Editing a nanobody against 3-hydroxyacyl-ACP dehydratase

The target is a Chitinophagaceae 3-hydroxyacyl-ACP dehydratase, or possibly one domain of it: MLIENLYTLDSYTHEGNKIIAIITINAIHKIFAGHFPGQPVLPGVCQLQIVKEMLERGVGKPLLLSEAGVCKFLRMIDPEKTNLLTVTIDYNASAADIGCNAVISSGEVVYLKMNGNFKVLSLS

The starting binder is a 124-residue nanobody: EVQLVESGGGLVQPGGSLRLSCAASGRIPEILMMGWYRQAPGKGRELVAGINPDGSSPGYADSVKGRFTISRDNAKNTLYLQMNSLRPEDTAVYYCAFFILEYEDGEQKVKTYWGQGTLVTVSS

Co-folded model of the target and the binder:
Amino acid sequence: MLIENLYTLDSYTHEGNKIIAIITINAIHKIFAGHFPGQPVLPGVCQLQIVKEMLERGVGKPLLLSEAGVCKFLRMIDPEKTNLLTVTIDYNASAADIGCNAVISSGEVVYLKMNGNFKVLSLS
Amino acid sequence: EVQLVESGGGLVQPGGSLRLSCAASGRIPEILMMGWYRQAPGKGRELVAGINPDGSSPGYADSVKGRFTISRDNAKNTLYLQMNSLRPEDTAVYYCAFFILEYEDGEQKVKTYWGQGTLVTVSS
């Protein structure tokens, strides 16, 4: 599930167990009025949701975060200054378990480094 | 600091039902995921059911699919697990967990909060 109109997917490459996605953040999205007035910042929960959605697209199944590993938000993302982002995911899958390492970056600047485990779960 | 308290466990016959509750109190920042885990004697802790913060896309382990339903009351910050058609193999201590994104010292960190657990015993 995407946060409505928060970003557009510009390009998506999935080769083996590596995903590289390029997205554009909608800098005038209404969430930035509240986060934060006078200084828009892409929320960390949105960054993690984007990673989850890019991984779901690649594996073709709904996922649920089952273990949070290391999550480092290295710099704030001001969508008015940087709205073109690269999401890079390296993952491994064993049965219903998917471990991943993900990076959100723009050029040489890294904004997020995370690792975590996701579970492919059956919807009821 | 978030505090989680489970309740609703007990002794029940096979085929019976129980409803577990997990009440969250304290200052609750941004929630990434909420779930129920269980640990049978001599076994590791396993994810049973999980749900997104907005109540969408609940997911279940295959062993409980169709029998258990996870839900959330957003107004009360309470997570529920309705367990129907209980079997002896469902006997375990059940824990709720909240994965929370917290802002600390200018950084966002993912932290997992666990309840103390509630015992469910399914026996004739």
């Amino acid at each position: 599930m995407l946060i409505e109109n928060l970003y557009t997917l510009d390009s998506y490459t999935h080769e083996g167990n590596k995903i590289i996605a390029i997205i554009t953040i909608n800098a005038i999205h209404k969430i930035f009025a509240g986060h934060f007035p006078g200084q828009p910042v892409l929320p960390g929960v949105c960054q993690l949701q984007i990673v989850k959605e890019m991984l779901e697209r690649g594996v073709g199944k709904p996922l649920l975060l089952s273990e949070a590993g290391v999550c480092k938000f290295l710099r704030m993302i001001d969508p008015e200054k940087t709205n073109l982002l690269t999401v890079t995911i390296d993952y491994n899958a064993s049965a219903a378990d998917i471990g991943c390492n993900a990076v959100i970056s723009s050029g040489e600047v890294v904004y997020l480094k995370m690792n975590g485990n996701f579970k492919v779960l059956s919807l009821s | 600091e978030v505090q989680l308290v489970e309740s609703g466990g007990g002794l029940v016959q096979p085929g019976g039902s129980l409803r577990l509750s997990c009440a969250a109190s304290g200052r609750i920042p941004e929630i990434l995921m909420m779930g129920w885990y269980r640990q049978a004697p001599g076994k590791g802790r396993e994810l049973v059911a999980g749900i997104n913060p907005d109540g969408s896309s609940p997911g279940y382990a295959d062993s409980v699919k169709g029998r258990f339903t996870i839900s959330r009351d957003n107004a009360k910050n309470t997570l529920y697990l309705q367990m129907n058609s209980l079997r002896p193999e469902d006997t375990a201590v059940y824990y709720c967990a909240f994965f929370i994104l917290e802002y600390e010292d200018g950084e966002q960190k993912v932290k997992t909060y666990w309840g103390q657990g509630t015992l469910v015993t399914v026996s004739s």

The site on the target spans helical residues (G44 to C46, L48, Q49, K52), strand residues (L64 to A68, C71 to F73, K119) and loop residues (M1 to I3, L74, L121, S122, S124). Nothing here is measured experimentally; all structures and binding effects are computational predictions.

Each trial edits the baseline, the best binder so far. Numbering runs sequentially along each chain and follows no antibody scheme.

Trial 1. Problem: The starting binder has no reliable pose, so the contacts of its CDR3 residue T112 are unknown. How does T112Q alter the interaction? Solution: The predicted interaction is enhanced, and the edit is kept. Q112 hydrogen-bonds to the backbone of target A68, which the longer polar side chain probably reaches more easily.

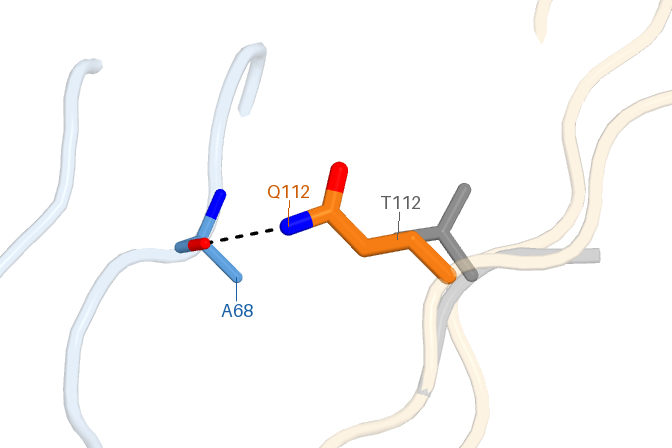
T112Q beside target A68, with the old side chain gray, the new one orange and the target blue. These views use one predicted model apiece and draw its polar contacts as dashes; the text goes by what most predictions agree on, which may be fewer bonds.

Trial 2. Problem: Binder M33 in CDR1 rests on target L64, while in CDR3, Q108 meets target F73 and V110 meets target A68 and C71. Does M33V/Q108E/V110L make the binder less sticky? Solution: Yes, it is predicted to be less sticky, and the baseline stands. The variant cannot be placed with confidence, and this trial alone cannot assign the blame.

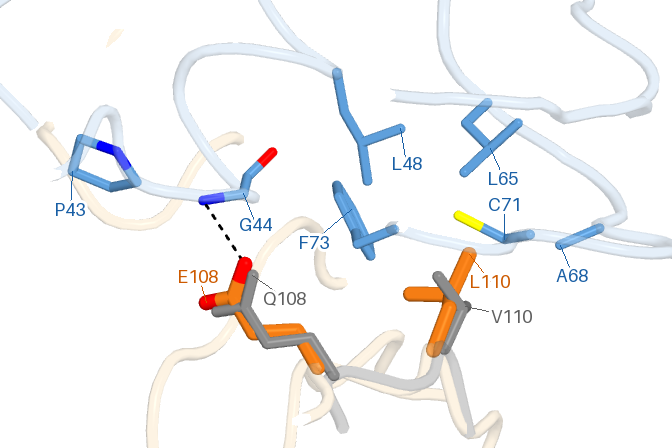
V110L and Q108E among target residues including A68, C71 and F73.

Trial 3. Problem: Would V110L alone, enlarging the side chain against target A68 and C71, compromise the hold? Solution: Yes, the modelled hold weakens, and valine stays. Again no reliable pose emerges. Valine is compact and favors an extended backbone, so it may suit these target strands better than leucine.

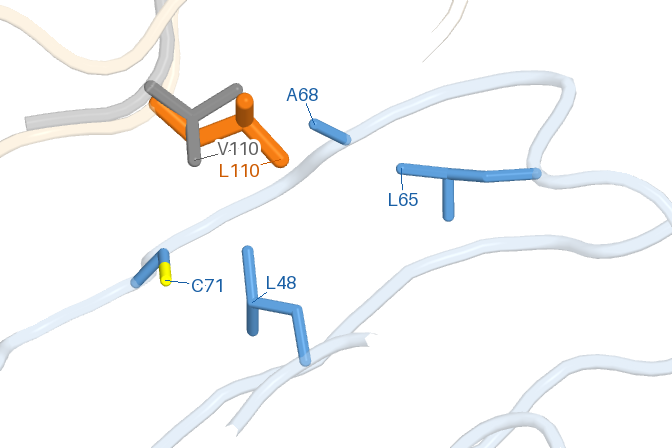
V110L with target L48, L65, A68 and C71.

Trial 4. Problem: In CDR2, D54 grazes target M1 and G55 has no lasting contact; in CDR3, F99 lies on target L65, S66 and E67. What does D54L/G55T/F99L do to the interaction? Solution: The computed interaction is enhanced, and all three edits carry forward. L54 packs against target L2 and Q49, T55 skims that region, and L99 keeps only target L65. Hydrogen bonds form from binder N52 to target Q49 and from binder Q112 to the backbone of target S66. Replacing a charge with leucine may suit this partly nonpolar patch, though no edit is isolated here.

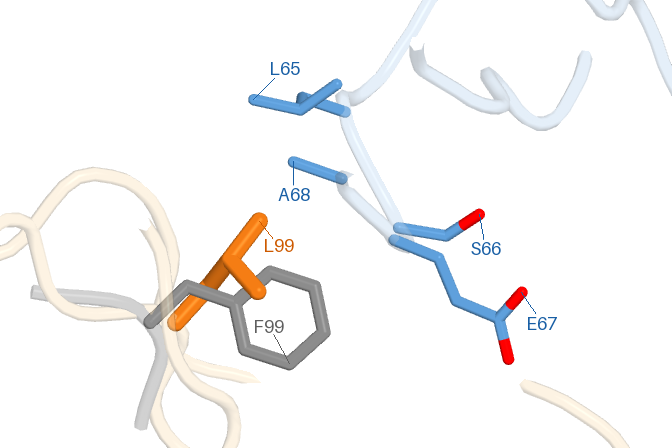
F99L with target L65, S66, E67 and A68.

Trial 5. Problem: CDR1 residue L32 presses against V45 and L48 of the target helix. With L32A, does the binder become less sticky? Solution: No, it is predicted to become far stickier, and this is the new baseline. A32 only brushes the helix, but binder L47 now meets target S66, binder E107 meets target K72, and binder Q108 forms a backbone hydrogen bond with target F73. Removing bulk probably lets the rest of the binder settle against the strands.

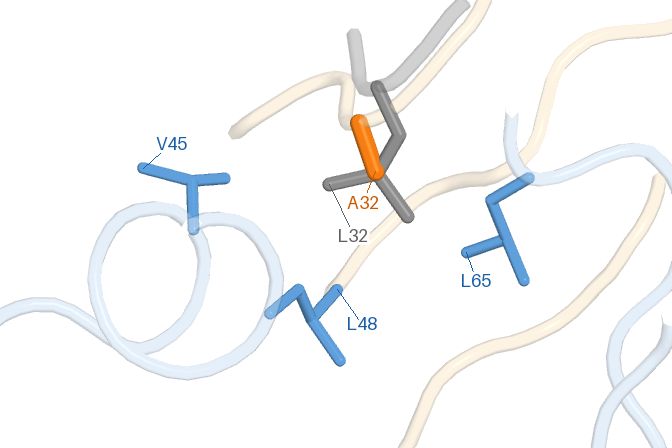
L32A with target V45, L48 and L65.

Trial 6. Problem: Binder A32 makes only light contact with target V45 and L48. Would A32M compromise the hold? Solution: Yes, the predicted hold is much weaker, so alanine stays. Methionine packs against both residues, but binder E107 and K109 leave target K72, and binder V110 loses its backbone hydrogen bond with target C71. Bulk here seems to buy helix contact at the expense of CDR3's fit.

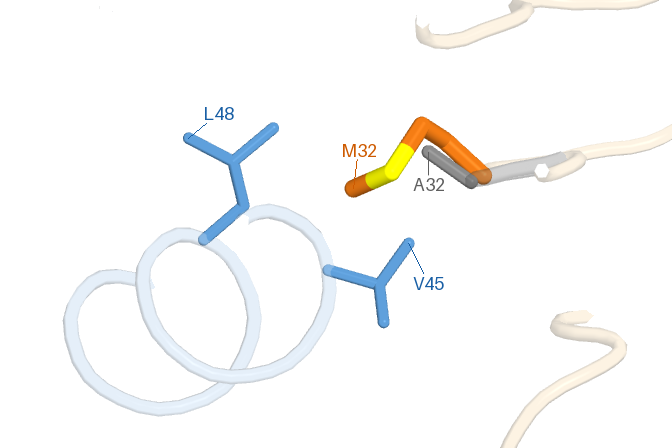
A32M with target V45 and L48.

Trial 7. Problem: P58 in CDR2 has no consistent partner on the target. How does P58T affect the interaction? Solution: The predicted interaction is essentially unaltered, and the baseline keeps proline. Threonine finds no steady partner either, which probably explains the indifference.

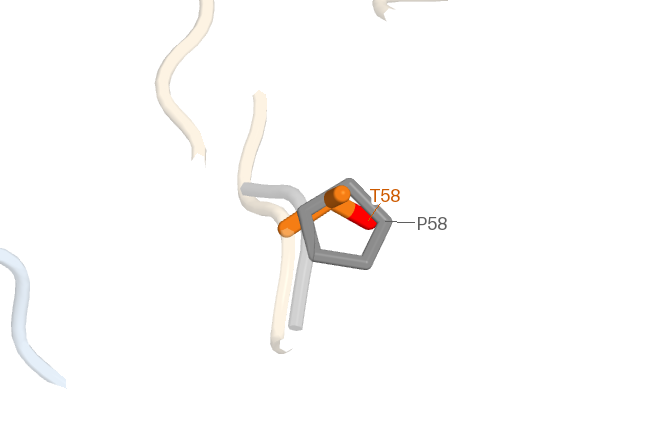
P58T, with no target residue near enough to draw.

Trial 8. Problem: Binder Q112 hydrogen-bonds to the backbone of target S66. Is the Q112L variant less sticky? Solution: Yes, far less sticky by prediction, and it is dropped. Leucine merely grazes S66. Binder L101 gains target L48, but binder L47 loses target S66, and binder E107 and K109 lose target K72. The glutamine's hydrogen bond, which a leucine side chain cannot make, appears to anchor CDR3.

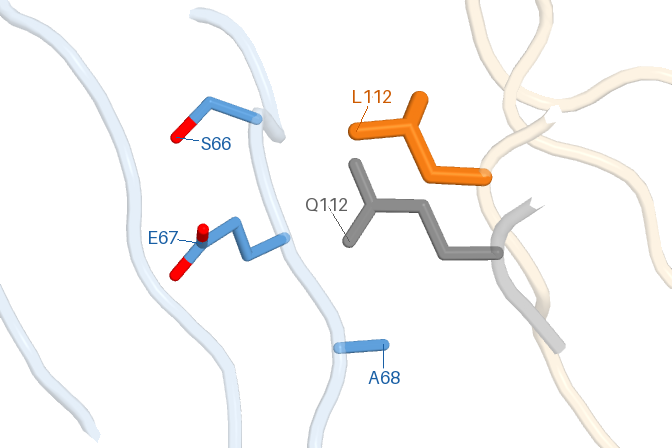
Q112L with target S66, E67 and A68.

Trial 9. Problem: N52 in CDR2 hydrogen-bonds to target Q49. Would N52I loosen the hold? Solution: Unlikely; the hold is expected to tighten, and the edit joins the baseline. I52 lies against target K52 and L64. In the binder framework, Y37 gains packing with target S66, L47 reaches target L64, and E46 forms a salt bridge with target K119, while binder M33 leaves target S66. A leucine and the hydrocarbon stem of a lysine plausibly reward a nonpolar partner more than the old hydrogen bond is worth.

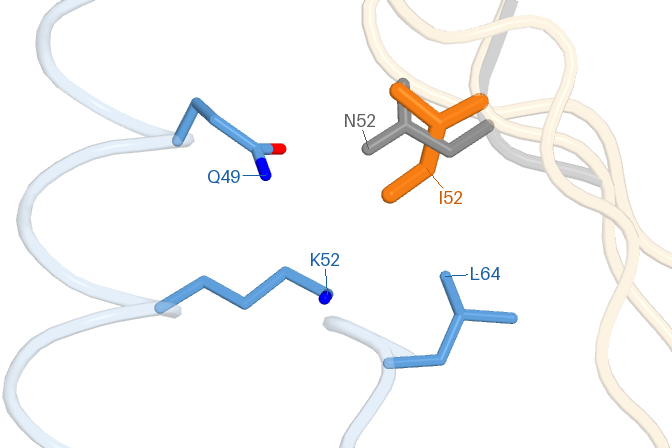
N52I with target Q49, K52 and L64.

Trial 10. Problem: I31 in CDR1 skims target V45, S57 in CDR2 has no stable contact, and Q112 bonds to the backbone of target S66. How does I31Y/S57Y/Q112L change the interaction? Solution: The computed interaction is greatly diminished, and none of the edits is kept. Y31 still skims V45 and Y57 reaches target I3, H29 and K30, but L112 lacks the hydrogen bond. The pose shifts, costing binder E30, M33 and Y37 contacts. Q112L, harmful alone in trial 8, is a likely contributor.

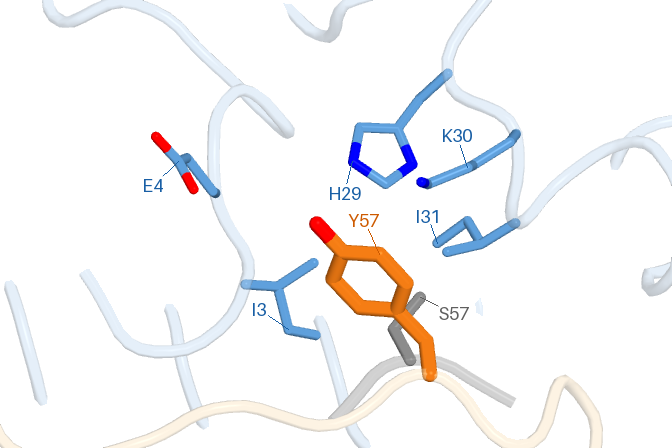
S57Y near target I3, H29 and K30, with the old binder laid onto the new pose.

Trial 11. Problem: Binder L54 nestles among target I3, V45, C46 and Q49. Does L54M reduce stickiness? Solution: No, the binder is predicted to be about equally sticky, and leucine stays. Methionine touches the same residues, suggesting that this patch accepts either medium-sized hydrophobic side chain.

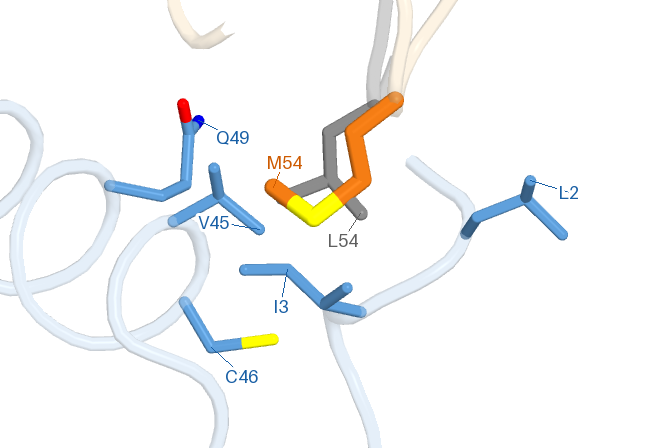
L54M with target L2, I3, V45, C46 and Q49.

Trial 12. Problem: Binder I31 brushes target V45, binder I52 sits on target K52 and L64, and K109 in CDR3 lies along target K72. Would I31L/I52P/K109R compromise the hold? Solution: Yes, severely in the model, so the baseline stands. L31 still brushes V45, P52 keeps only target L64, and R109 packs against target K72 with their positive charges close. Binder Y60 gains target S124 as binder K65 loses it, and the salt bridge to target K119 disappears. Repulsion and a rigid proline could both contribute, but their effects are not separated.

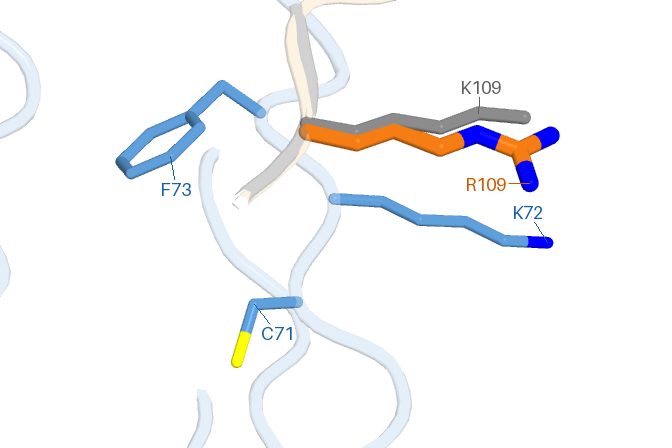
K109R with target C71, K72 and F73.

Trial 13. Problem: Binder L99 contacts target L65. How does the reversion L99F alter the interaction? Solution: It leaves the predicted interaction much the same, and leucine stays. The ring spans target L65 to A68, and binder Q112 moves its hydrogen bond from target S66 to A68. Binder Y37 loses its packing and binder E46 its salt bridge, so gains and losses may cancel. This hints that the benefit in trial 4 comes from the CDR2 edits.

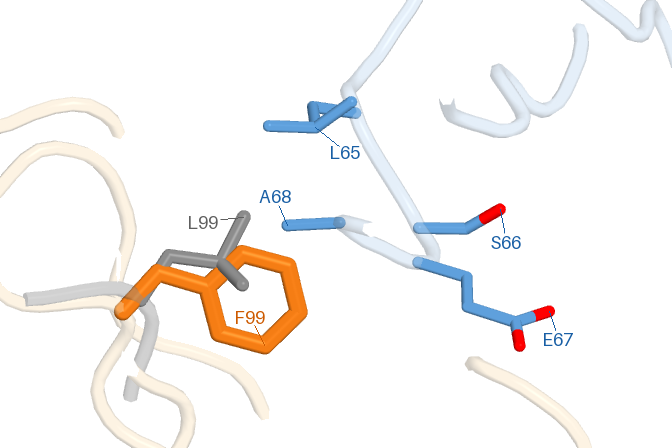
L99F with target L65, S66, E67 and A68.

Trial 14. Problem: G50 in CDR2 only just reaches target L64. With G50V, is the binder less sticky? Solution: Yes, predicted stickiness falls sharply, and glycine stays. Valine packs against L64 and binder L99 gains target A68, but binder M33 loses L64, binder Y37 loses its packing on target S66, and the salt bridge to target K119 breaks. The added side chain probably acts as a wedge.

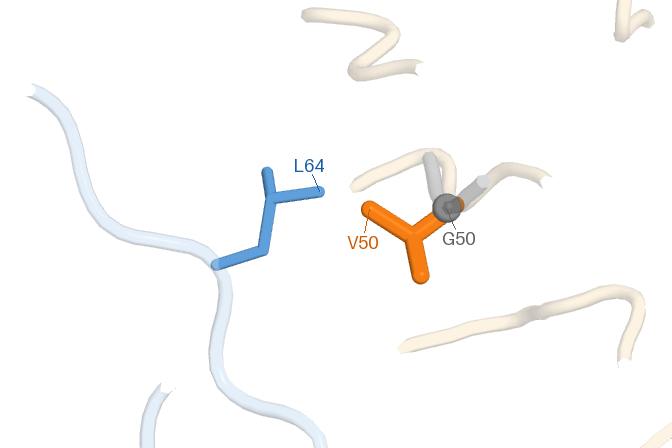
G50V with target L64.

Trial 15. Problem: Binder I52 meets target K52 and L64, binder S57 has no regular partner, and E107 in CDR3 rests on target K72. Would I52L/S57R/E107V weaken the hold? Solution: Unlikely; the computed hold stays about the same, and the baseline is retained. L52 keeps both partners, R57 reaches target M1, and V107 lightly touches target K72 and F73. Leucine seems acceptable at 52 and the charge at 107 dispensable, although the edits could offset one another.

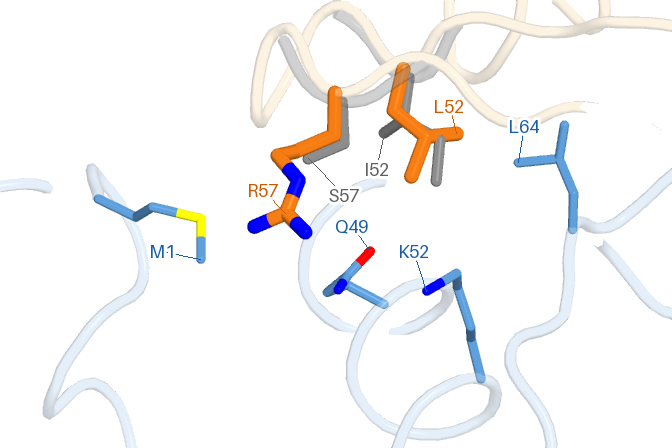
I52L and S57R with target M1, Q49, K52 and L64.

Trial 16. Problem: Binder I31 has just a glancing contact with target V45. What does I31T do to the interaction? Solution: The predicted interaction is greatly diminished, and isoleucine stays. The variant has no dependable pose. So light a contact does not explain the loss; isoleucine may help shape CDR1.

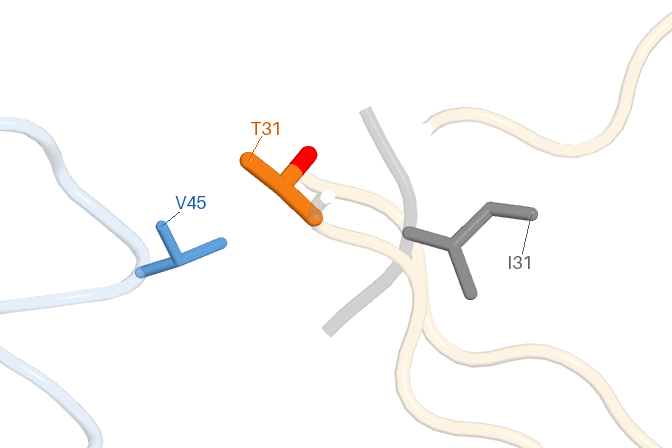
I31T near target V45, with the variant laid onto the earlier design's pose.

Trial 17. Problem: E30 in CDR1 leans on target V45, binder A32 brushes target V45 and L48, and binder L99 meets target L65. Does E30R/A32V/L99F leave the binder less sticky? Solution: Yes, it is modelled as less sticky, and the edits are dropped. R30 only grazes V45, V32 packs against L48, and F99 covers target L65 to E67. As in trial 13, binder Q112 switches to target A68 and the salt bridge is lost. Since L99F alone changes little, suspicion falls on the charge reversal at 30, the bulk at 32, or both.

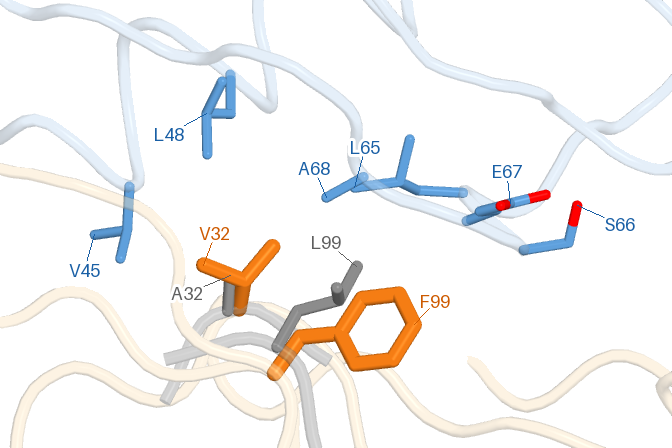
L99F and A32V with target V45, L48 and L65 to A68.

The best design is the baseline set in trial 9, carrying L32A/N52I/D54L/G55T/F99L/T112Q. It has a confidently modelled interface and is predicted to bind far better than the start.

Its sequence is: EVQLVESGGGLVQPGGSLRLSCAASGRIPEIAMMGWYRQAPGKGRELVAGIIPLTSSPGYADSVKGRFTISRDNAKNTLYLQMNSLRPEDTAVYYCAFLILEYEDGEQKVKQYWGQGTLVTVSS

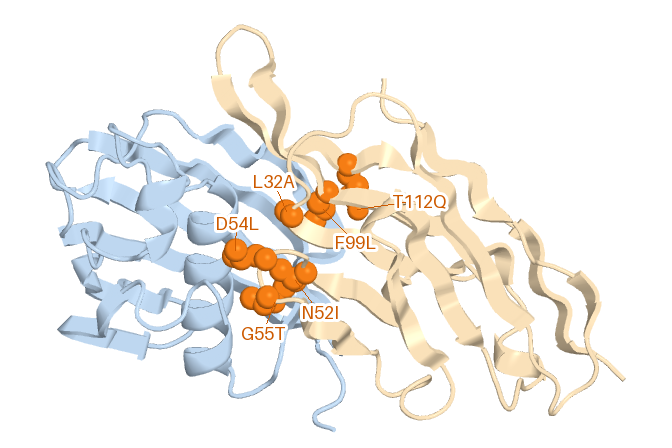
The whole final complex, with the target pale blue, the binder pale orange and the side chains that differ from the start as orange spheres.

Along the target's strands, the predictions favor a CDR3 that hydrogen-bonds to the backbone. Binder Q108 and V110 pair with target F73 and C71 through their own backbones, and Q112 reaches target S66 with its side chain. Compact valine is preferred to leucine at 110, as is polar glutamine at 112. Binder L101 covers target G44, V45 and F73, while position 99 accepts leucine or phenylalanine.

In CDR2, they favor medium-sized hydrophobic side chains: isoleucine or probably leucine at 52, against target K52 and L64, and leucine or methionine at 54, against the target helix. In CDR1, they favor isoleucine at 31 and alanine at 32, with E30 resting on target V45 and M33 on target L64. The binder framework completes the interface, with Y37 and L47 at target S66, E46 at target K119, and Y60, D62 and K65 along target S122 and S124.

The predictions argue against bulk at binder positions 32 and 50, threonine at 31, and leucine at 110 or 112. Proline at 52 and arginine at 30 or 109 are suspect only from combined edits. Above all, they favor side chains that let the whole binder surface settle, since a new local contact can cost several elsewhere.